# Mutating a minibinder against UbiJ

The starting design is a helical minibinder of 68 residues. Its target is UbiJ, a ubiquinone biosynthesis protein from Burkholderiales.

Target sequence: MQSMSTAPSFPIPKPPDWLLHEMQQRVVLLLNHVMQQEPEALARLKRQKGQVAGIESAWVAMKLRVTPAGLLDLAEADAEPDLSLKVLEANPLSILQTLLSGEKPRMEVSGDVMLAAEVNWLVDHVRWDVEEDLSRILGDVPAHTLMKAVRGIGDTLKAFIAPKMQKPSHPESTTS

Starting binder: GELAAIFAFLFSDDFFDLQYGLAELYRAAYEEGDEEALEFLEKYVRRFKGNPRLYRYFERYVRELKAR

The predicted pose of the binder on its target:
């Protein structure tokens, strides 16, 4: 099909605005889900109601406002942050993999000292029990439906993360 | 692998339904005296229109509060 230009290396493509917003909403929902499982996390954040945390990375930024109940919601793009978290990882998948491994992503933190202390406490004490959440899906969803969703998500990630199109790879030869 | 399964969870209906629990937390905060929480409760009630039982429960609660 392709008879024109070769496959040059791409910069990391930015997702469409609607997908970026959807991903941000899902991140907020995940954070709230994880925090609500730890009552002390919500109690700590309630004391910071109204505060805004700005999160910046190399190619995406979002602002989170502490709401009643100690939960988070997306703030407006022009909201003034009380705390700034600059994520030094250049790849958003690297951020996710670091968090899943139990390690902290590299960050620069500045701003309100009390909010920073609560964020640090959350990072140290709140854990996402991934196996428990995934077990709920496996118990309620037929295997073929889950495999279909996993394949669809994998295809979507390939379209947004890297120019690794249809090139097959040899899995064993790349793992040592 | 694990990343793909986690992504499937984040976009599943089960994960989306977690917003029901968030609505309960906002209702409780409102009843503890934080009037701002009502705005967030109303925000999540609108998202429940696909689940009629949860929608009617919270929508009735909000409607009766506003009538006072």
């Amino acid at each position: 099909m392709q008879s024109m230009s070769t496959a040059p290396s791409f910069p990391i493509p930015k997702p469409p605005d609607w997908l970026l917003h959807e991903m941000q909403q899902r991140v907020v929902l995940l954070l709230n889900h994880v925090m609500q499982q730890e009552p002390e996390a919500l109690a700590r954040l309630k004391r910071q109601k109204g505060q805004v945390a700005g999160i910046e990375s190399a190619w995406v930024a979002m602002k989170l406002r502490v709401t009643p109940a100690g939960l988070l919601d997306l703030a407006e793009a022009d909201a003034e942050p009380d705390l700034s978290l600059k994520v030094l990882e250049a790849n958003p998948l690297s951020i996710l993999q670091t968090l899943l491994s139990g390690e902290k992503p590299r960050m620069e933190v500045s701003g309100d000292v009390m909010l920073a202390a609560e964020v640090n406490w959350l990072v140290d004490h709140v854990r996402w029990d991934v196996e428990e959440d995934l077990s709920r899906i496996l118990g309620d969803v037929p295997a073929h439906t889950l495999m279909k969703a996993v394949r669809g998500i994998g295809d979507t990630l390939k379209a947004f993360i890297a120019p690794k199109m249809q090139k097959p790879s040899h899995p064993e030869s790349t793992t040592s | 692998g694990e990343l793909a399964a986690i992504f499937a969870f984040l976009f599943s209906d089960d994960f989306f339904d977690l917003q029901y629990g968030l609505a309960e937390l906002y209702r409780a905060a409102y009843e503890e005296g934080d009037e701002e929480a009502l705005e967030f409760l109303e925000k999540y009630v609108r998202r429940f229109k696909g689940n009629p039982r949860l929608y009617r429960y919270f929508e009735r609660y909000v409607r009766e509060l506003k009538a006072r």

The binder's first helix lies against hydrophobic target residues including Trp128, Leu134 and Ile137. Its second follows the target helix bearing Arg26, Leu29 and His33, then reaches Thr67 and Leu71. Its third covers the target's Pro68, with salt bridges to Lys49 and Asp73 on either side.

All structures and binding outcomes here are computed, not measured. Each step mutates the best design so far and is compared with it.

## Step 1: Ile6Leu + Phe9Tyr + Phe16Met + Leu22Gln

The binder's Ile6 and Phe9 sit in the patch around target Trp128. Its Phe16 rests on target Arg26, and its Leu22 on target Asn32 and Leu71.

This variant is predicted to be a stronger binder, and the mutations carry forward. The pose shifts, bringing the first helix onto target Glu22 and Met23. Leu6 only grazes the target, Tyr9 lies on target Ile137, and Met16 stays on Arg26. Gln22 hydrogen bonds to the target's Asn32 and Leu29 backbone. Its amide plausibly suits this partly polar spot better than leucine, though the credit cannot be separated out.

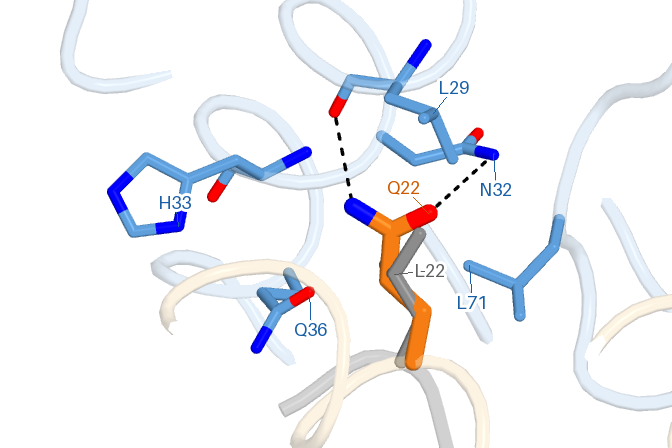
Leu22Gln near target Leu29, Asn32, His33, Gln36 and Leu71, with the old side chain gray, the new one orange and target residues blue. In every panel, a dashed line is a polar contact in that particular model; the text goes by what most predictions agree on, which may be fewer bonds.

## Step 2: Ala37Pro + Tyr44Phe

In the binder's third helix, Ala37 touches target Pro68 and Tyr44 touches target Leu29.

Against the best design so far, this pair likely loses on binding and is dropped. Both new residues keep those partners, but the binder's Tyr26 loses its hydrogen bond to target Thr67, and its Asp34 loses the salt bridge to target Lys49. Proline lacks the backbone NH that helices use, so it may distort this corner.

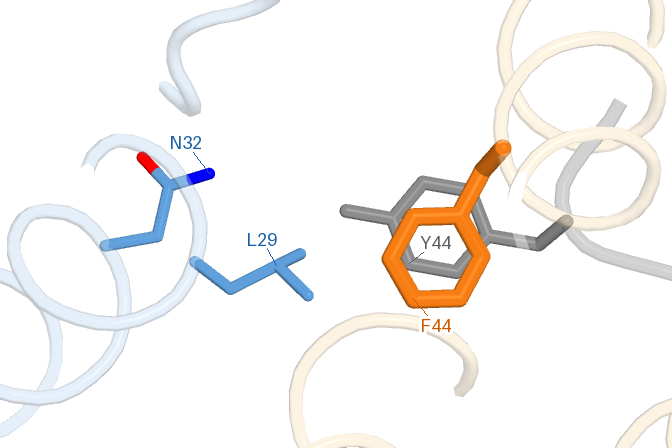
Tyr44Phe beside target Leu29 and Asn32.

## Step 3: Gln22Tyr + Glu36Gln

The binder's Gln22 hydrogen bonds to target Asn32 and the Leu29 backbone, while its Glu36 pairs with target Lys49.

This form is predicted to grip less tightly and is set aside. Tyr22 bonds to the target backbone at Leu29 and His33 and spreads onto Gln36 and Leu71, but gives up the Asn32 bond. Neutral Gln36 on the binder cannot form a salt bridge. Broader packing apparently fails to repay these polar losses.

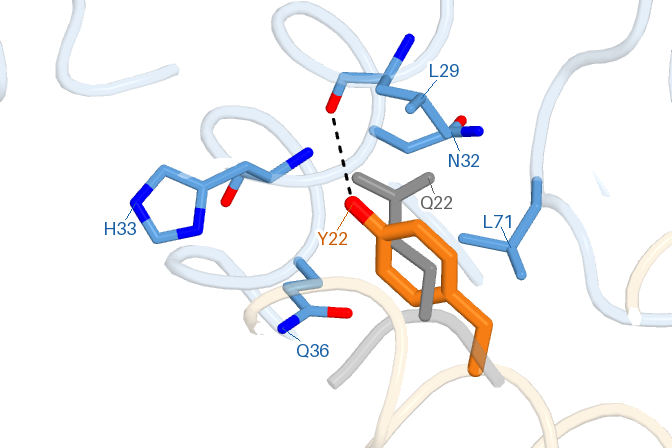
Gln22Tyr among target Leu29, Asn32, His33, Gln36 and Leu71.

## Step 4: Tyr9Phe + Phe15Leu + Ala37Ser + Phe40Trp

The binder's Tyr9 touches target Ile137, and its Phe15 spans target Arg26, Leu29 and Leu30. Its Ala37 and Phe40 share target Pro68, with Phe40 also on Thr67.

The resulting binder falls far short in predicted binding and is discarded. Phe9 and Trp40 reach more of the target, but Leu15 loses both target leucines and Ser37 makes only glancing contact. The pose moves, breaking the binder's hydrogen bonds from Gln22 to the Leu29 backbone and from Tyr26 to Thr67. A smaller side chain at 15 and a bulkier one at 40 may together unseat it.

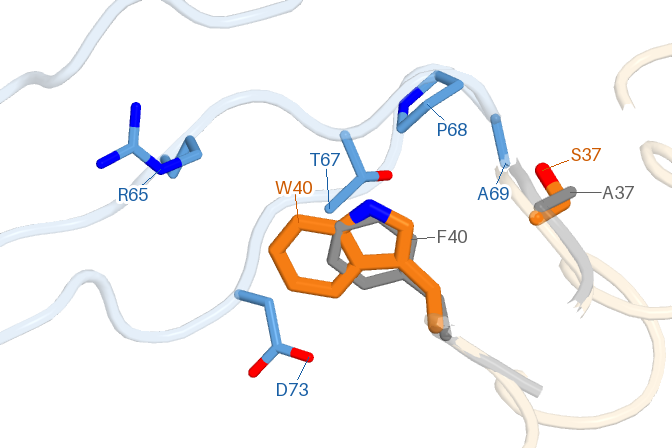
Phe40Trp and Ala37Ser near target Arg65, Thr67, Pro68, Ala69 and Asp73.

## Step 5: Glu2Ser + Asp14Glu + Phe40Tyr + Arg47Tyr

The binder's Glu2 brushes target Pro142, and its Asp14 has no steady partner. Phe40 covers target Thr67 and Pro68, while Arg47 skims target Glu22 and Gln25.

The model makes this variant a stronger binder, so it becomes the best design so far. Ser2 meets target Leu138, Glu14 grazes target Arg136, Tyr40 extends to target Asp73, and Tyr47 settles on target Leu29. The tyrosines are plausible contributors, offering rings for packing with tips that tolerate polar surroundings, but neither is tested alone.

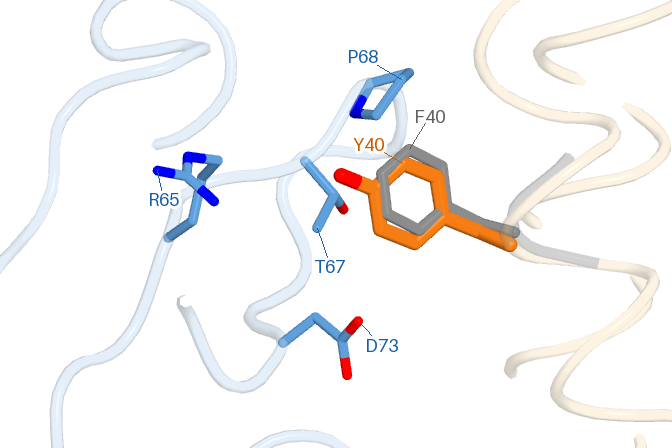
Phe40Tyr beside target Arg65, Thr67, Pro68 and Asp73.

## Step 6: Lys43Leu + Tyr47Glu

The binder's Lys43 forms a salt bridge with target Asp73, and its Tyr47 lies on target Leu29.

This pair likely loses on binding by a wide margin and is not kept. Leu43 finds no lasting contact, while Glu47 leaves Leu29 to hydrogen bond with target His21 and Gln25. Those bonds seem a poor exchange for a charge pair and aromatic cover over a leucine.

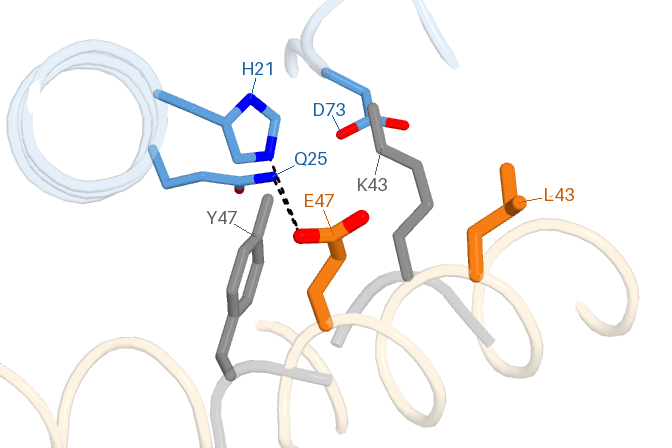
Tyr47Glu and Lys43Leu near target His21, Gln25 and Asp73, with the old binder laid onto the new pose.

## Step 7: Tyr9Val + Glu14Asn + Tyr26Val + Lys43Met

The binder's Tyr9 and Glu14 lie by target Ile137 and Arg136, respectively. Its Tyr26 hydrogen bonds to target Thr67 and covers Ala69 and Leu71, and its Lys43 pairs with target Asp73.

The modelled grip is far looser, and the set is dropped. In a shifted pose, Val9 touches target Leu138 and Asn14 touches target Ile137. Val26 loses steady contact, probably because it is too short. Met43 reaches target Leu71 and Asp73 but has no charge to offer the aspartate.

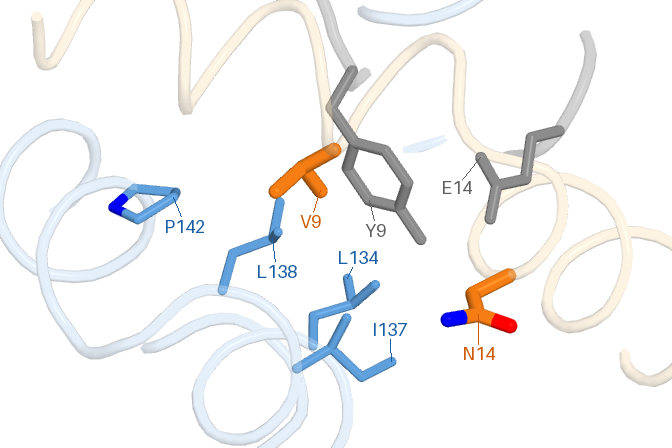
Tyr9Val and Glu14Asn near target Leu134, Ile137, Leu138 and Pro142, with the old binder laid onto the new pose.

## Step 8: Phe7Trp + Phe11Ala + Leu18Asn + Gly21Ser

The binder's Phe7 and Phe11 share target Met23, with Phe11 also on Glu22 and Arg26. Its Leu18 touches target His33, and its Gly21 just reaches target Gln36.

This binder roughly matches the best design so far in predicted binding and does not replace it. Trp7 stays on Met23, Ala11 and Asn18 keep only faint contact, and Ser21 hydrogen bonds to Gln36. Either the lost packing matters little or the other changes offset it.

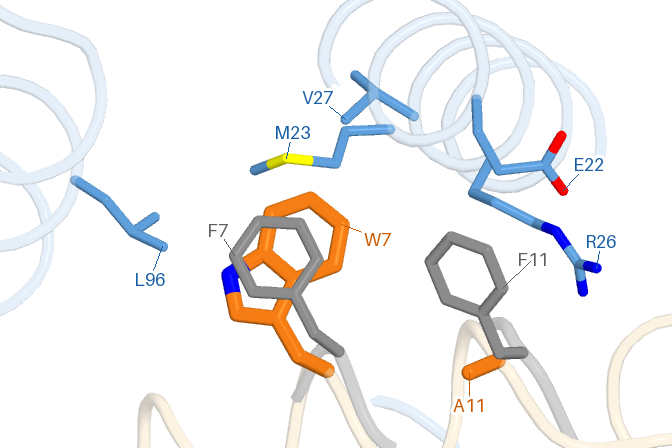
Phe7Trp and Phe11Ala near target Glu22, Met23, Arg26, Val27 and Leu96.

## Step 9: Glu39Ala + Gly50Asn

Neither Glu39, in the binder's third helix, nor Gly50, in the following loop, has a steady target contact.

The variant is computed to be a stronger binder, and both mutations carry forward. The new residues also stay clear of the target, though the binder's Lys43 gains a hydrogen bond to target Gln25. The contacts do not really explain the gain, which may come indirectly through the binder's own shape.

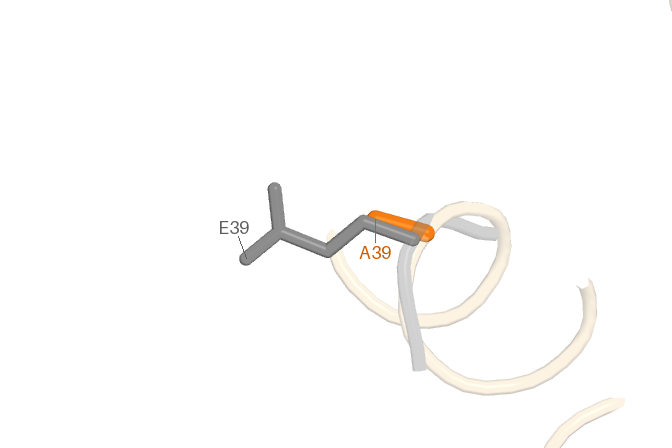
Glu39Ala, with no target residue close enough to draw.

## Step 10: Met16Pro + Leu25Met + Lys43Ala + Tyr47Leu

The binder's Met16 lies on target Arg26 and Leu29, and its Leu25 on target Leu42 and Leu71. Lys43 engages target Gln25 and Asp73, and Tyr47 covers target Leu29.

This set likely loses heavily on binding and is discarded. Met25 keeps its partners and adds target Gln36, but Pro16 and Ala43 lose contact, and Leu47 moves to target Gln25. Uncovering Leu29, removing the lysine and putting proline in a helix could all contribute.

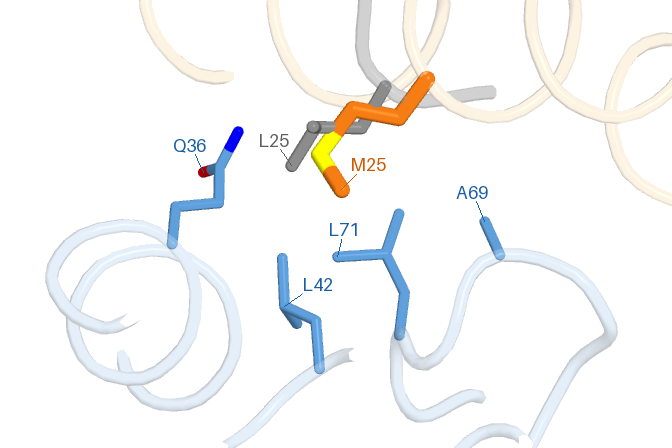
Leu25Met among target Gln36, Leu42, Ala69 and Leu71.

## Step 11: Leu3Pro + Leu18Ala + Tyr55His + Glu59Ala

The binder's Leu18 touches target His33. Its Leu3, near the N-terminus, and Tyr55 and Glu59, in the fourth helix, have no steady partners.

This form is predicted to grip about as tightly, so the best design so far stands. Pro3 picks up target Leu93 and Leu96, Ala18 still reaches His33, and His55 and Ala59 stay off the interface. Together with step 8, this suggests position 18 need not be large.

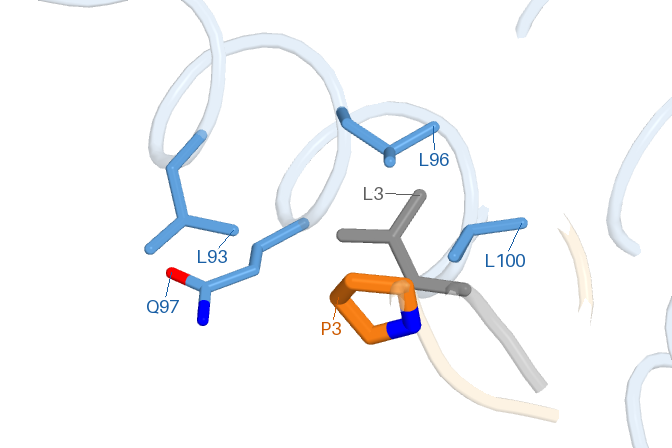
Leu3Pro near target Leu93, Leu96, Gln97 and Leu100.

## Step 12: Leu3Pro + Leu25Ala + Tyr26Met + Glu32Arg

The binder's Leu3 has no steady contact. Its Leu25 and Tyr26 flank target Leu71, with Tyr26 bonded to Thr67, and its Glu32 pairs with target Lys46.

The mutant badly underperforms in predicted binding and is dropped. Pro3 again meets target Leu93 and Leu96, while Ala25 hardly reaches the target. Met26 keeps the tyrosine's packing but lacks its hydrogen bond, and Arg32 puts positive charge beside Lys46. Repulsion probably compounds the lost contacts.

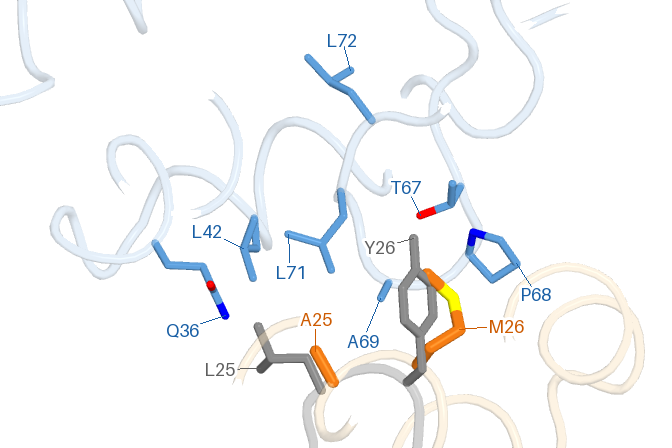
Tyr26Met and Leu25Ala near target Gln36, Leu42, Thr67, Pro68, Ala69, Leu71 and Leu72.

## Step 13: Leu3Pro + Gln19Leu

The binder's Leu3 lacks a regular partner, and its Gln19 rests on target Leu29.

The variant is predicted to be a weaker binder and is not kept. Pro3 touches target Leu93 and Leu19 stays on Leu29, but the binder's Leu25 slips off target Leu42 and its Lys43 loses the bond to target Gln25. Since Pro3 was tolerated in step 11, Leu19 is the likelier cause, though its own contacts do not show why.

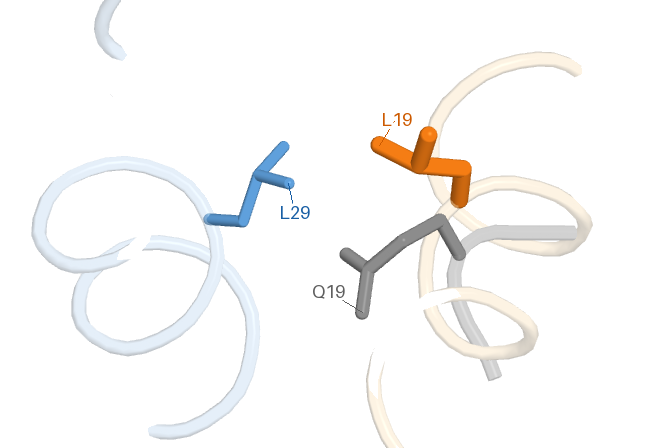
Gln19Leu beside target Leu29.

## Step 14: Gln19Leu + Leu25Ala

The binder's Gln19 touches target Leu29, and its Leu25 sits against target Leu42 and Leu71.

This pair likely loses on binding and is set aside. Leu19 keeps its partner, but Ala25 only skims the target leucines, and the binder's Tyr9 loses a hydrogen bond to target Asp133. Alanine probably underfills this patch, although Leu19 could account for the loss as well.

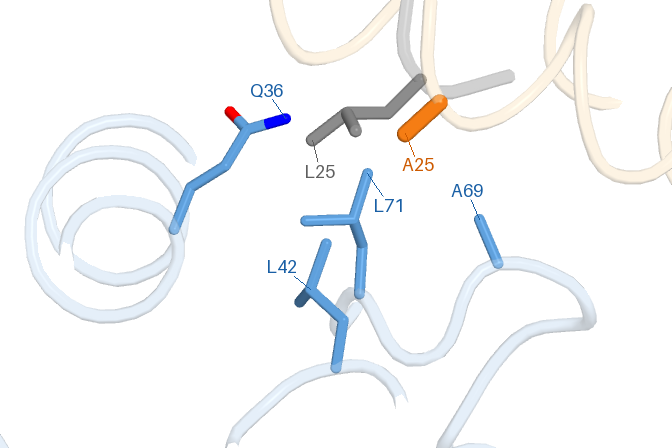
Leu25Ala among target Gln36, Leu42, Ala69 and Leu71.

## Step 15: Leu10Ile + Gln22Tyr + Leu25Val + Ala37Arg

The binder's Leu10 contacts target Arg26 and Leu30, and its Gln22 bonds to target Asn32 and the Leu29 backbone. Leu25 touches target Leu42 and Leu71, and Ala37 touches target Pro68.

The predicted grip is much weaker, and the set is discarded. Ile10 loses Leu30, Val25 loses Leu71, and Tyr22 trades the glutamine's hydrogen bonds for one to the target's His33 backbone. Arg37 approaches target Lys46, and the binder's Tyr26 leaves Thr67. As in step 12, positive charge near Lys46 is a suspect.

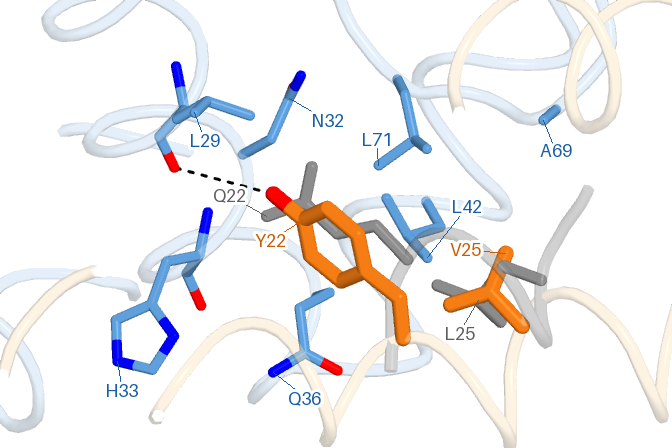
Gln22Tyr and Leu25Val near target Leu29, Asn32, His33, Gln36, Leu42, Ala69 and Leu71.

## Step 16: Phe7Ala + Leu10Ile

The binder's Phe7 lies on target Met23. Its Leu10 touches target Arg26 and Leu30, with a backbone hydrogen bond to Arg26.

This binder about matches the best design so far in predicted binding and is not adopted. Ala7 loses contact, while Ile10 keeps all of the leucine's interactions. The ring at 7 seems dispensable, and Ile10 looks an unlikely main cause of the loss in step 15.

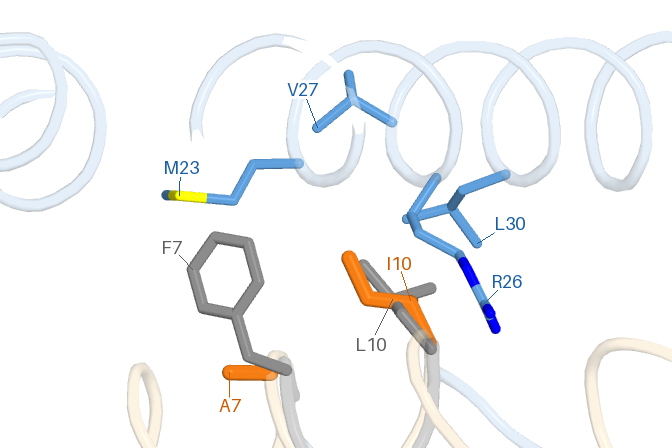
Leu10Ile and Phe7Ala near target Met23, Arg26, Val27 and Leu30.

## The final design

The best design overall comes from step 9 and combines the mutations of steps 1, 5 and 9. It is predicted to bind far better than the start, with a confidently modelled interface.

Final binder: GSLAALFAYLFSDEFMDLQYGQAELYRAAYEEGDEEALAYLEKYVRYFKNNPRLYRYFERYVRELKAR

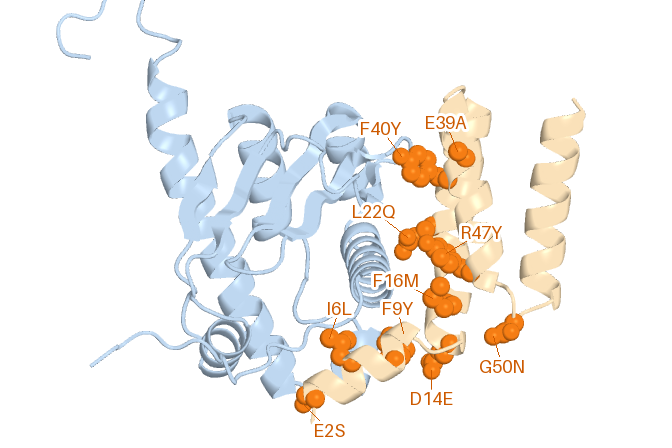
The final complex, with the target pale blue, the binder pale orange and side chains that differ from the start as orange spheres.

## What this target wants

The predictions favor hydrophobic cover over the target's Leu29 and Leu30, supplied by binder Leu10, Phe15, Met16, Tyr44 and Tyr47. They also favor leucine at binder position 25, against target Leu42 and Leu71.

Around that core, they favor side chains that can both pack and make polar contacts: binder Tyr9 at target Asp133 and Ile137, Gln22 at Asn32, Tyr26 at Thr67, and Tyr40 across Pro68 and Asp73. Charges are best matched, with binder Lys43 facing target Asp73 and binder Glu32, Asp34 and Glu36 facing target Lys46 and Lys49. Binder positions 3, 7 and 18 appear more forgiving.

The predictions disfavor removing the binder's Lys43 or Tyr26, shrinking position 25, and placing tyrosine at 22, leucine at 19, proline at 16 or 37, or arginine near target Lys46. Because the mutations come in groups, these preferences are inferences, best supported where a pattern recurs, as with Lys43 and Tyr26.